Mutating a minibinder against a putative Tequintavirus endonuclease

The target is a putative endonuclease from Tequintavirus.

Target sequence: MGKYKEMDYDLFNHYFYYDETSKTSLRWKVNKGRVRKDTVAGTYYSQGYYIVRLNKECYLVHRVVWLLLHGEIDSNLMIDHIDRNKLNNKGDNLRQVTQAENNKNRPSQYKKKVN

Starting binder: HNNQEFIIEIAELEIILKILEKIIEILIKIAKFLKKQLKKVKKAGGGKKIAKILEELLEIIEDMLDDLEYRVHKYDQEVEEAERRLRREEERRQ

Co-folded model of the target and the binder:
């Protein structure tokens, strides 16, 4: 199984959409409990990431953004920030690393497995 | 209206957001720990009373997370509104 939790495009596309005006680049597409449609999705977490909870599970916002923009994501590969600013989740700042690059980072000294 | 007043409001809201987000982070770590302990207890067999207590504690933590996340959403909306007002004032001057 992959390094990261598998993510179903249809599930995430139901709840979220990409929006560069959001500080996280992510917004809620629908109301969910007390959360209102079109509000910022994601909160600051540990040393410069945004995370979002969905159905009591935590996900990295940049991986959600990648999934929404590209329709799929490889659960074995990192999504990297080109400018090295982990809070900048704009689509043109994200790249899925190659398998070779991913293998060089195993085990990663500076990154922990998260979803 | 005074642009400095909007800037101060945004800064104060961001401080509140940082505090709430840190508390959320701590609660997420606690929830993760509780889920791990619950798996250990269920894998071992027996421990029905301990499993029930862990499930109840986890529910309390998840309810707190839901409430705090709602509060963050409310303050995020206030920041966006204040930023919009600041932009409108700056554009009017140009």
């Amino acid at each position: 199984m992959g390094k990261y939790k598998e993510m179903d495009y249809d599930l995430f596309n139901h709840y979220f959409y990409y929006d560069e005006t959001s500080k996280t680049s992510l917004r809620w597409k629908v109301n969910k409990g007390r959360v209102r449609k079109d509000t910022v999705a994601g909160t600051y977490y540990s040393q410069g990431y945004y995370i979002v909870r969905l159905n009591k599970e935590c996900y990295l916002v940049h991986r959600v953004v990648w999934l929404l923009l590209h329709g799929e994501i490889d659960s074995n590969l990192m999504i990297d920030h080109i400018d090295r600013n982990k809070l900048n989740n704009k689509g043109d700042n994200l790249r899925q690393v190659t398998q070779a690059e991913n293998n060089k980072n195993r085990p990663s000294q500076y990154k922990k497995k998260v979803n | 209206h005074n642009n400095q007043e909007f800037i101060i409001e945004i800064a104060e809201l961001e401080i509140i957001l940082k505090i709430l987000e840190k508390i959320i982070e701590i609660l997420i770590k606690i929830a993760k720990f509780l889920k791990k302990q619950l798996k250990k207890v269920k894998k071992a067999g027996g421990g029905k009373k301990i499993a029930k207590i862990l499930e109840e504690l986890l529910e309390i933590i998840e309810d707190m997370l839901d409430d705090l996340e709602y509060r963050v959403h409310k303050y995020d909306q206030e920041v966006e509104e204040a930023e919009r007002r600041l932009r409108r004032e700056e554009e009017r001057r140009q």

All structures and outcomes here are computed predictions, not measurements, and real binding may differ.

The first trial changes binder Val72 to His, and predicted binding stays about the same. Valine in the second helix only grazes the target's Thr43, whereas histidine rests against it. Binder Asp76 meanwhile loses touch with target Val40. The starting design remains the incumbent, the best design so far, on which each trial builds.

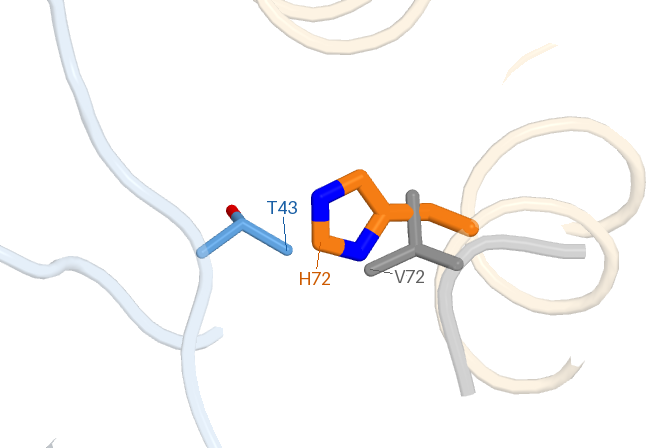
Val72 to His beside target Thr43, with the old side chain gray, the new one orange and the target's residues blue. Each close-up shows one of several predicted models, with close polar atoms joined by dashes; a bond that most other predictions lack is treated as absent in the text.

With binder Tyr70 to Ala, the modelled interaction gets stronger. Both residues pack against target Arg34, and binder Gln77 gives up its contact with target Thr39. The contacts do not explain the gain, though a methyl group may fit beside the arginine more easily than a bulky ring. Ala70 joins the incumbent.

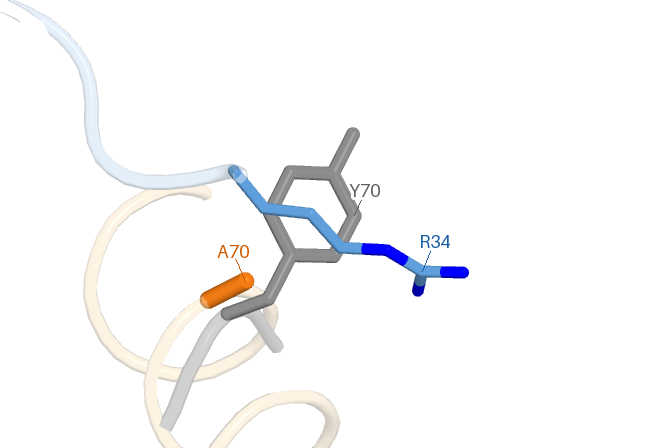
Tyr70 to Ala beside target Arg34.

The next trial combines binder Ile24 to Tyr, Lys35 to Glu and His73 to Trp, and comes out far behind in the prediction. Tyr24 makes firmer contact with target Thr43 and reaches Ile51, but Glu35 loses the lysine's hydrogen bond to the backbone of target Lys56. Trp73 lies against target Thr39, abandoning the histidine's packing on Val35 and hydrogen bond to the Val40 backbone. The salt bridge from binder Glu80 to target Arg27 also disappears. The lost polar contacts may outweigh the added packing, but no single mutation can be blamed, and none is kept.

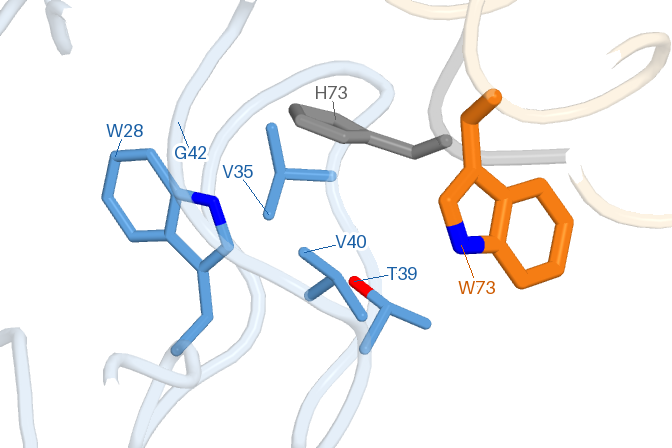
His73 to Trp among target Trp28, Val35, Thr39, Val40 and Gly42.

Binder Glu69 to Leu is predicted to impair binding severely. Leucine still packs on target Arg53 and also meets Thr43, but cannot form the glutamate's salt bridge to Arg53. Binder Glu25 and Lys35 lose their hydrogen bonds to the target backbone, while binder Asp63 and Asp66 gain salt bridges to target Lys56. In this setting, the rearranged contacts apparently fail to make up for those lost. The incumbent stands.

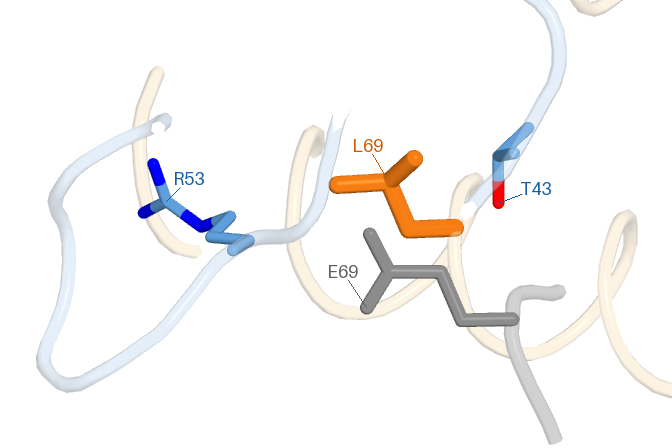
Glu69 to Leu beside target Thr43 and Arg53.

The design carrying binder His73 to Asn scores above the incumbent in the prediction. Asparagine preserves the packing on target Val35 and the hydrogen bond to the Val40 backbone, and adds a hydrogen bond to Thr39. Its compact amide can both donate and accept hydrogen bonds, which probably suits this target loop. Asn73 is carried forward.

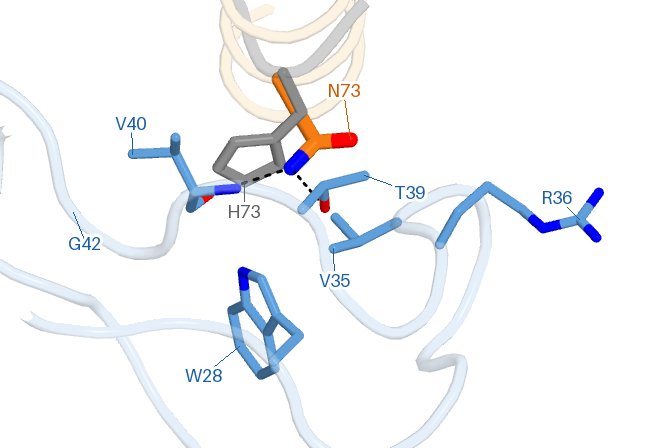
His73 to Asn among target Trp28, Val35, Arg36, Thr39, Val40 and Gly42.

Together, binder Ile28 to Val, Glu62 to Tyr and Glu81 to Arg leave the modelled interaction much as it was. The shorter Val28 still touches target Cys58 but no longer Arg53. Tyr62 keeps the packing on target Lys56 while forfeiting the salt bridge to Arg53, and position 81 has no lasting contact in either form. New salt bridges, from binder Lys35 to target Glu57 and binder Glu59 to target Lys56, may offset the losses. The mutations are not retained.

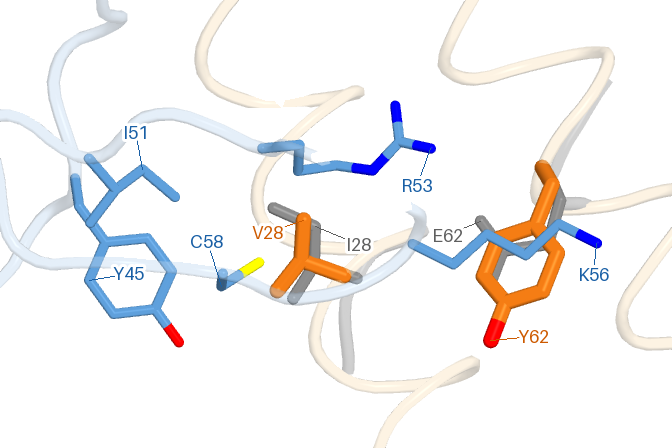
Ile28 to Val and Glu62 to Tyr near target Tyr45, Ile51, Arg53, Lys56 and Cys58.

Binder Glu80 to Ser is computed to be unfavorable. Glutamate forms a salt bridge with target Arg27, whereas the short, neutral serine makes no stable contact. Binder Asp67, Asn73 and Asp76 also lose their packing on target Arg34, Val35 and Val40, respectively, suggesting that the bridge steadies this stretch of the second helix. Glu80 stays.

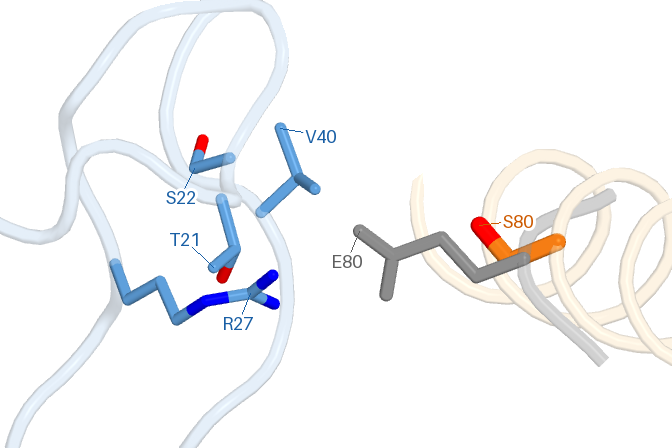
Glu80 to Ser near target Thr21, Ser22, Arg27 and Val40.

A trial of binder Ile23 to Arg, Glu25 to Ser and Glu69 to Leu comes out ahead in the prediction. Position 23 makes no persistent contact before or after. Ser25 retains the packing on target Tyr45 and Ser46 and the hydrogen bond to the Ser46 backbone, losing the one to its side chain. Leu69 again trades the salt bridge with target Arg53 for packing on Thr43. Binder Glu62 shifts its salt bridge from target Arg53 to Lys56, and binder Lys35 comes close to the like charge of Arg53. Leu69 fared badly on its own, before Asn73 was present, so its effect seems to depend on the surrounding sequence. No one mutation can take the credit, and all three enter the incumbent.

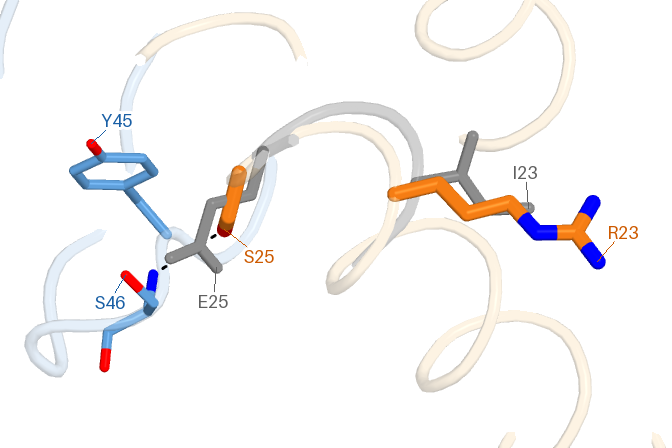
Glu25 to Ser and Ile23 to Arg, with target Tyr45 and Ser46.

After binder Glu21 to Asp, the modelled interaction gets much weaker. Glutamate in the first helix lies against target Tyr44, but with aspartate the prediction settles on no reliable binding arrangement, so new contacts cannot be described. The charge is unchanged and the side chain is one methylene shorter, which suggests that reach matters. Glu21 is kept.

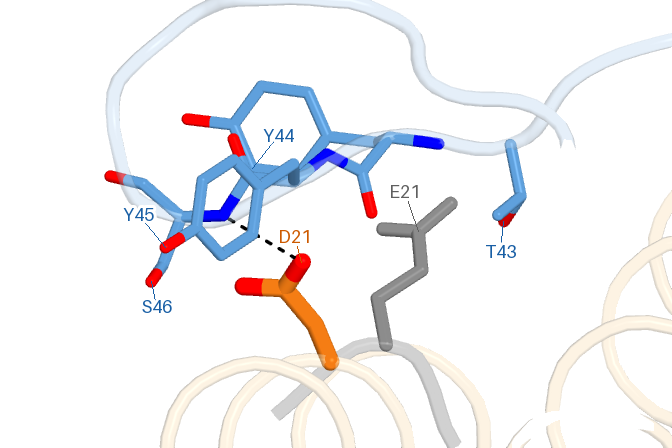
Glu21 to Asp near target Thr43, Tyr44, Tyr45 and Ser46.

Binder Lys49 to Arg makes no appreciable difference to predicted binding. Neither side chain engages the target and the positive charge is preserved, so the incumbent keeps its lysine.

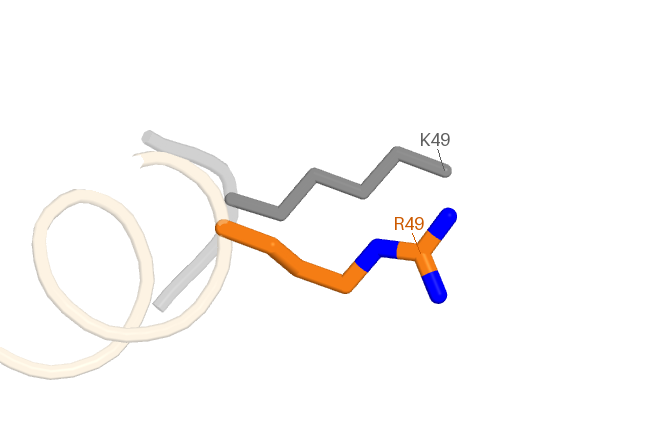
Lys49 to Arg, with no target residue close enough to be drawn.

Changing binder Lys32 to Asn is also computed to be roughly neutral. This mutation removes a charge, but neither residue holds a consistent contact with the target. It is set aside.

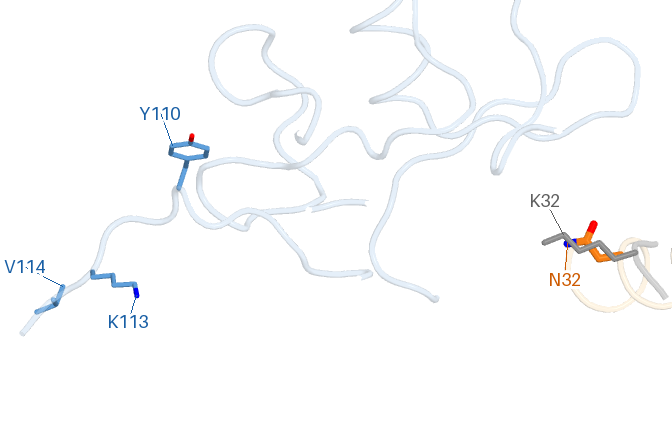
Lys32 to Asn with target Tyr110, Lys113 and Val114.

Binder Ser25 to Glu restores the original residue and scores level with the incumbent in the prediction. Both pack on target Tyr45 and Ser46, with serine hydrogen bonding to the Ser46 backbone and glutamate to its side chain. Either bond appears to serve, so serine alone is unlikely to explain the earlier joint gain. Ser25 remains.

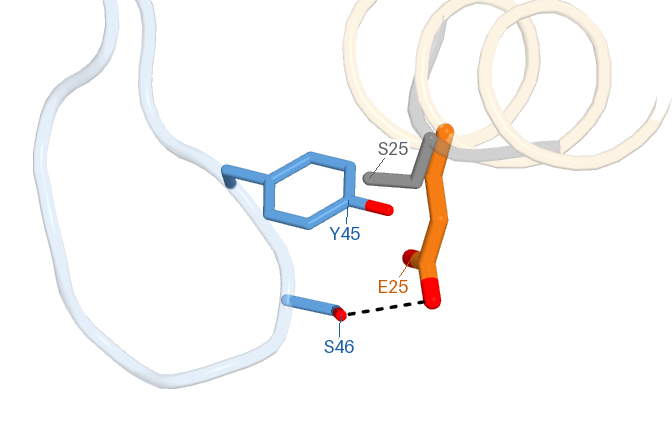
Ser25 to Glu beside target Tyr45 and Ser46.

With binder Arg71 to Asp, predicted binding hardly moves. The arginine only brushes target Arg34, whereas aspartate forms a salt bridge with it, and binder Asp67 gains a backbone hydrogen bond with the same residue. Exposed salt bridges often yield little because water competes for both partners, which may apply here. The incumbent is unchanged.

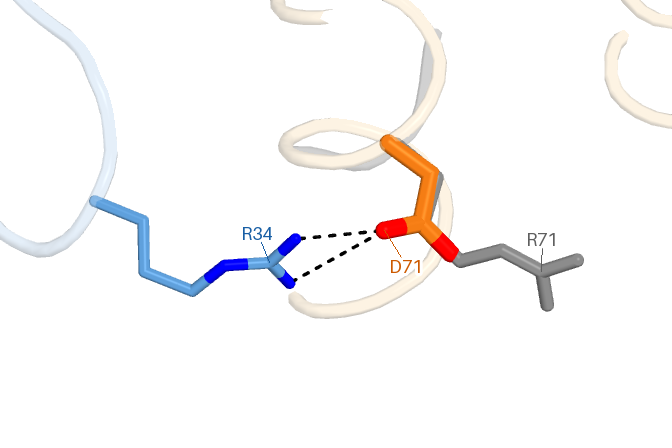
Arg71 to Asp beside target Arg34.

Binder Glu21 to Met falls far behind in the prediction. Methionine packs on target Tyr44 as glutamate does, and the only contact lost is between binder Asp76 and target Val40, which hardly explains so large a drop. Since aspartate retains the charge and methionine roughly the length, the position plausibly needs both. Glu21 again stays.

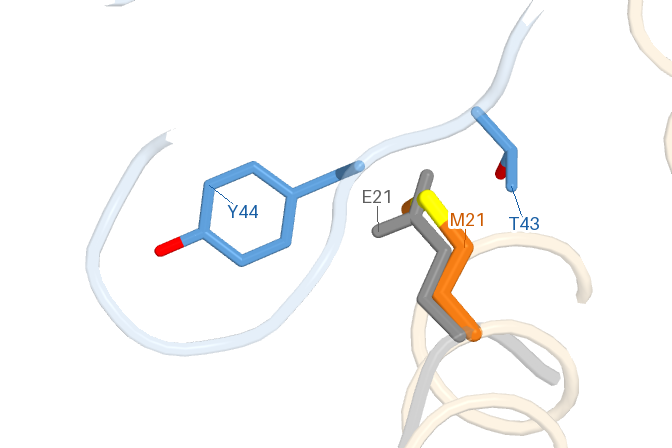
Glu21 to Met beside target Thr43 and Tyr44.

The combination of binder Ser25 to Thr, Ala70 to Val and Glu80 to Leu is predicted to impair binding. Thr25 still packs on target Tyr45 and Ser46 but lacks the hydrogen bond, and Val70 meets target Arg34 as alanine does. Leu80 loses the salt bridge to target Arg27 and only skims Val40. Around target Lys56, salt bridges from binder Asp63 and Asp66 replace the bonds from binder Glu62 and Lys35. The result agrees with the cost of serine at position 80, although the mutations cannot be separated. All are discarded.

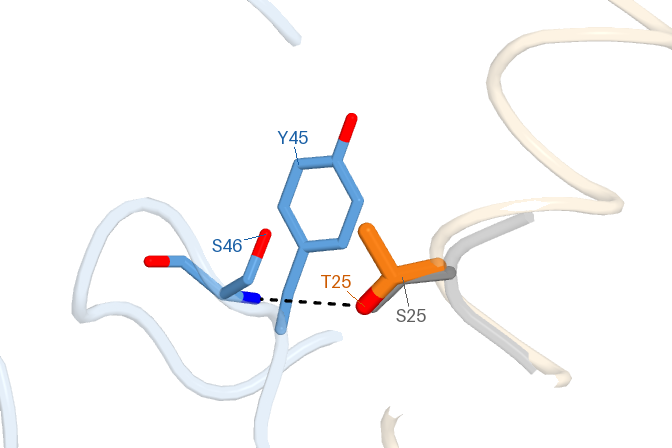
Ser25 to Thr beside target Tyr45 and Ser46.

Binder Leu17 to Asn leaves the modelled interaction essentially unchanged. Leucine has only a glancing contact with target Lys23, and asparagine has no regular partner. Binder Asp76 again loses its packing on target Val40, evidently at little cost. Leu17 is retained.

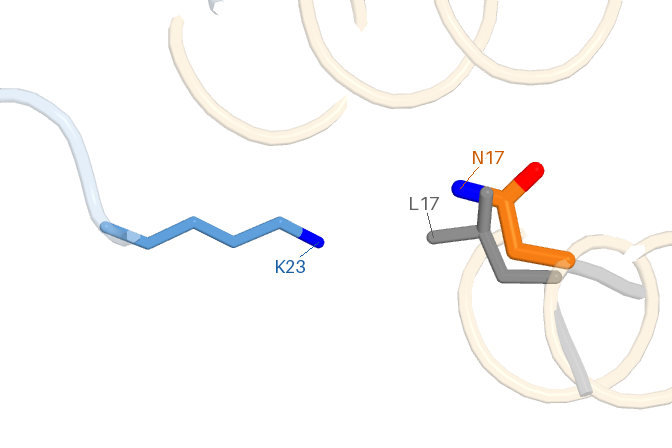
Leu17 to Asn near target Lys23.

The best design overall carries Ile23 to Arg, Glu25 to Ser, Glu69 to Leu, Tyr70 to Ala and His73 to Asn. It is predicted to bind far better than the start, with a confidently modelled interface.

Final binder: HNNQEFIIEIAELEIILKILEKRISILIKIAKFLKKQLKKVKKAGGGKKIAKILEELLEIIEDMLDDLLARVNKYDQEVEEAERRLRREEERRQ

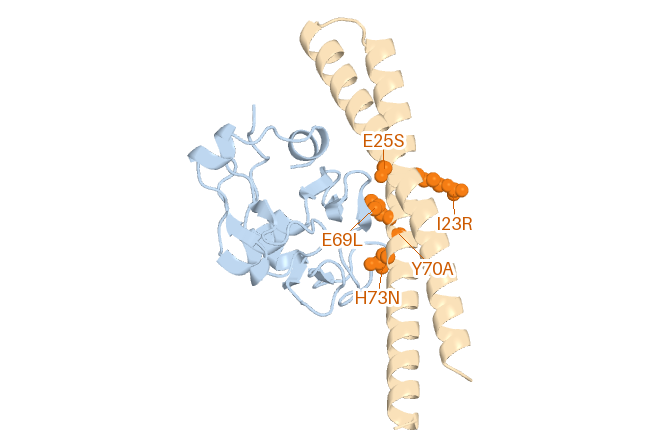
The whole final complex, with the target pale blue, the binder pale orange and the side chains that differ from the start as orange spheres.

The predictions favor a binder that meets this target's basic residues with acidic side chains. Binder Glu80 pairs with target Arg27, and both designs with a neutral residue there fall behind. Binder Glu62, Asp66, Asp67 and Asp76 pair with target Lys56, Arg53, Arg34 and Lys23, respectively, though none is tested alone, and another acid facing Arg34 adds nothing evident.

On the binder's first helix, the predictions strongly favor Glu21 against target Tyr44, where shortening the side chain or making it nonpolar is best avoided. Position 25 accepts serine or glutamate hydrogen bonded to target Ser46, and Ile28 packs on target Tyr45 and Cys58. On the second helix, they favor a small Ala70 beside target Arg34 and a compact, polar Asn73 bonded to target Thr39 and the Val40 backbone, while tryptophan there appears only in a much weaker combination. Binder Leu65 and Leu69 pack on target Arg53, but Leu69 is supported only in the company of the other retained mutations. The changes tried at peripheral binder positions 17, 32, 49 and 72 offer no predicted benefit.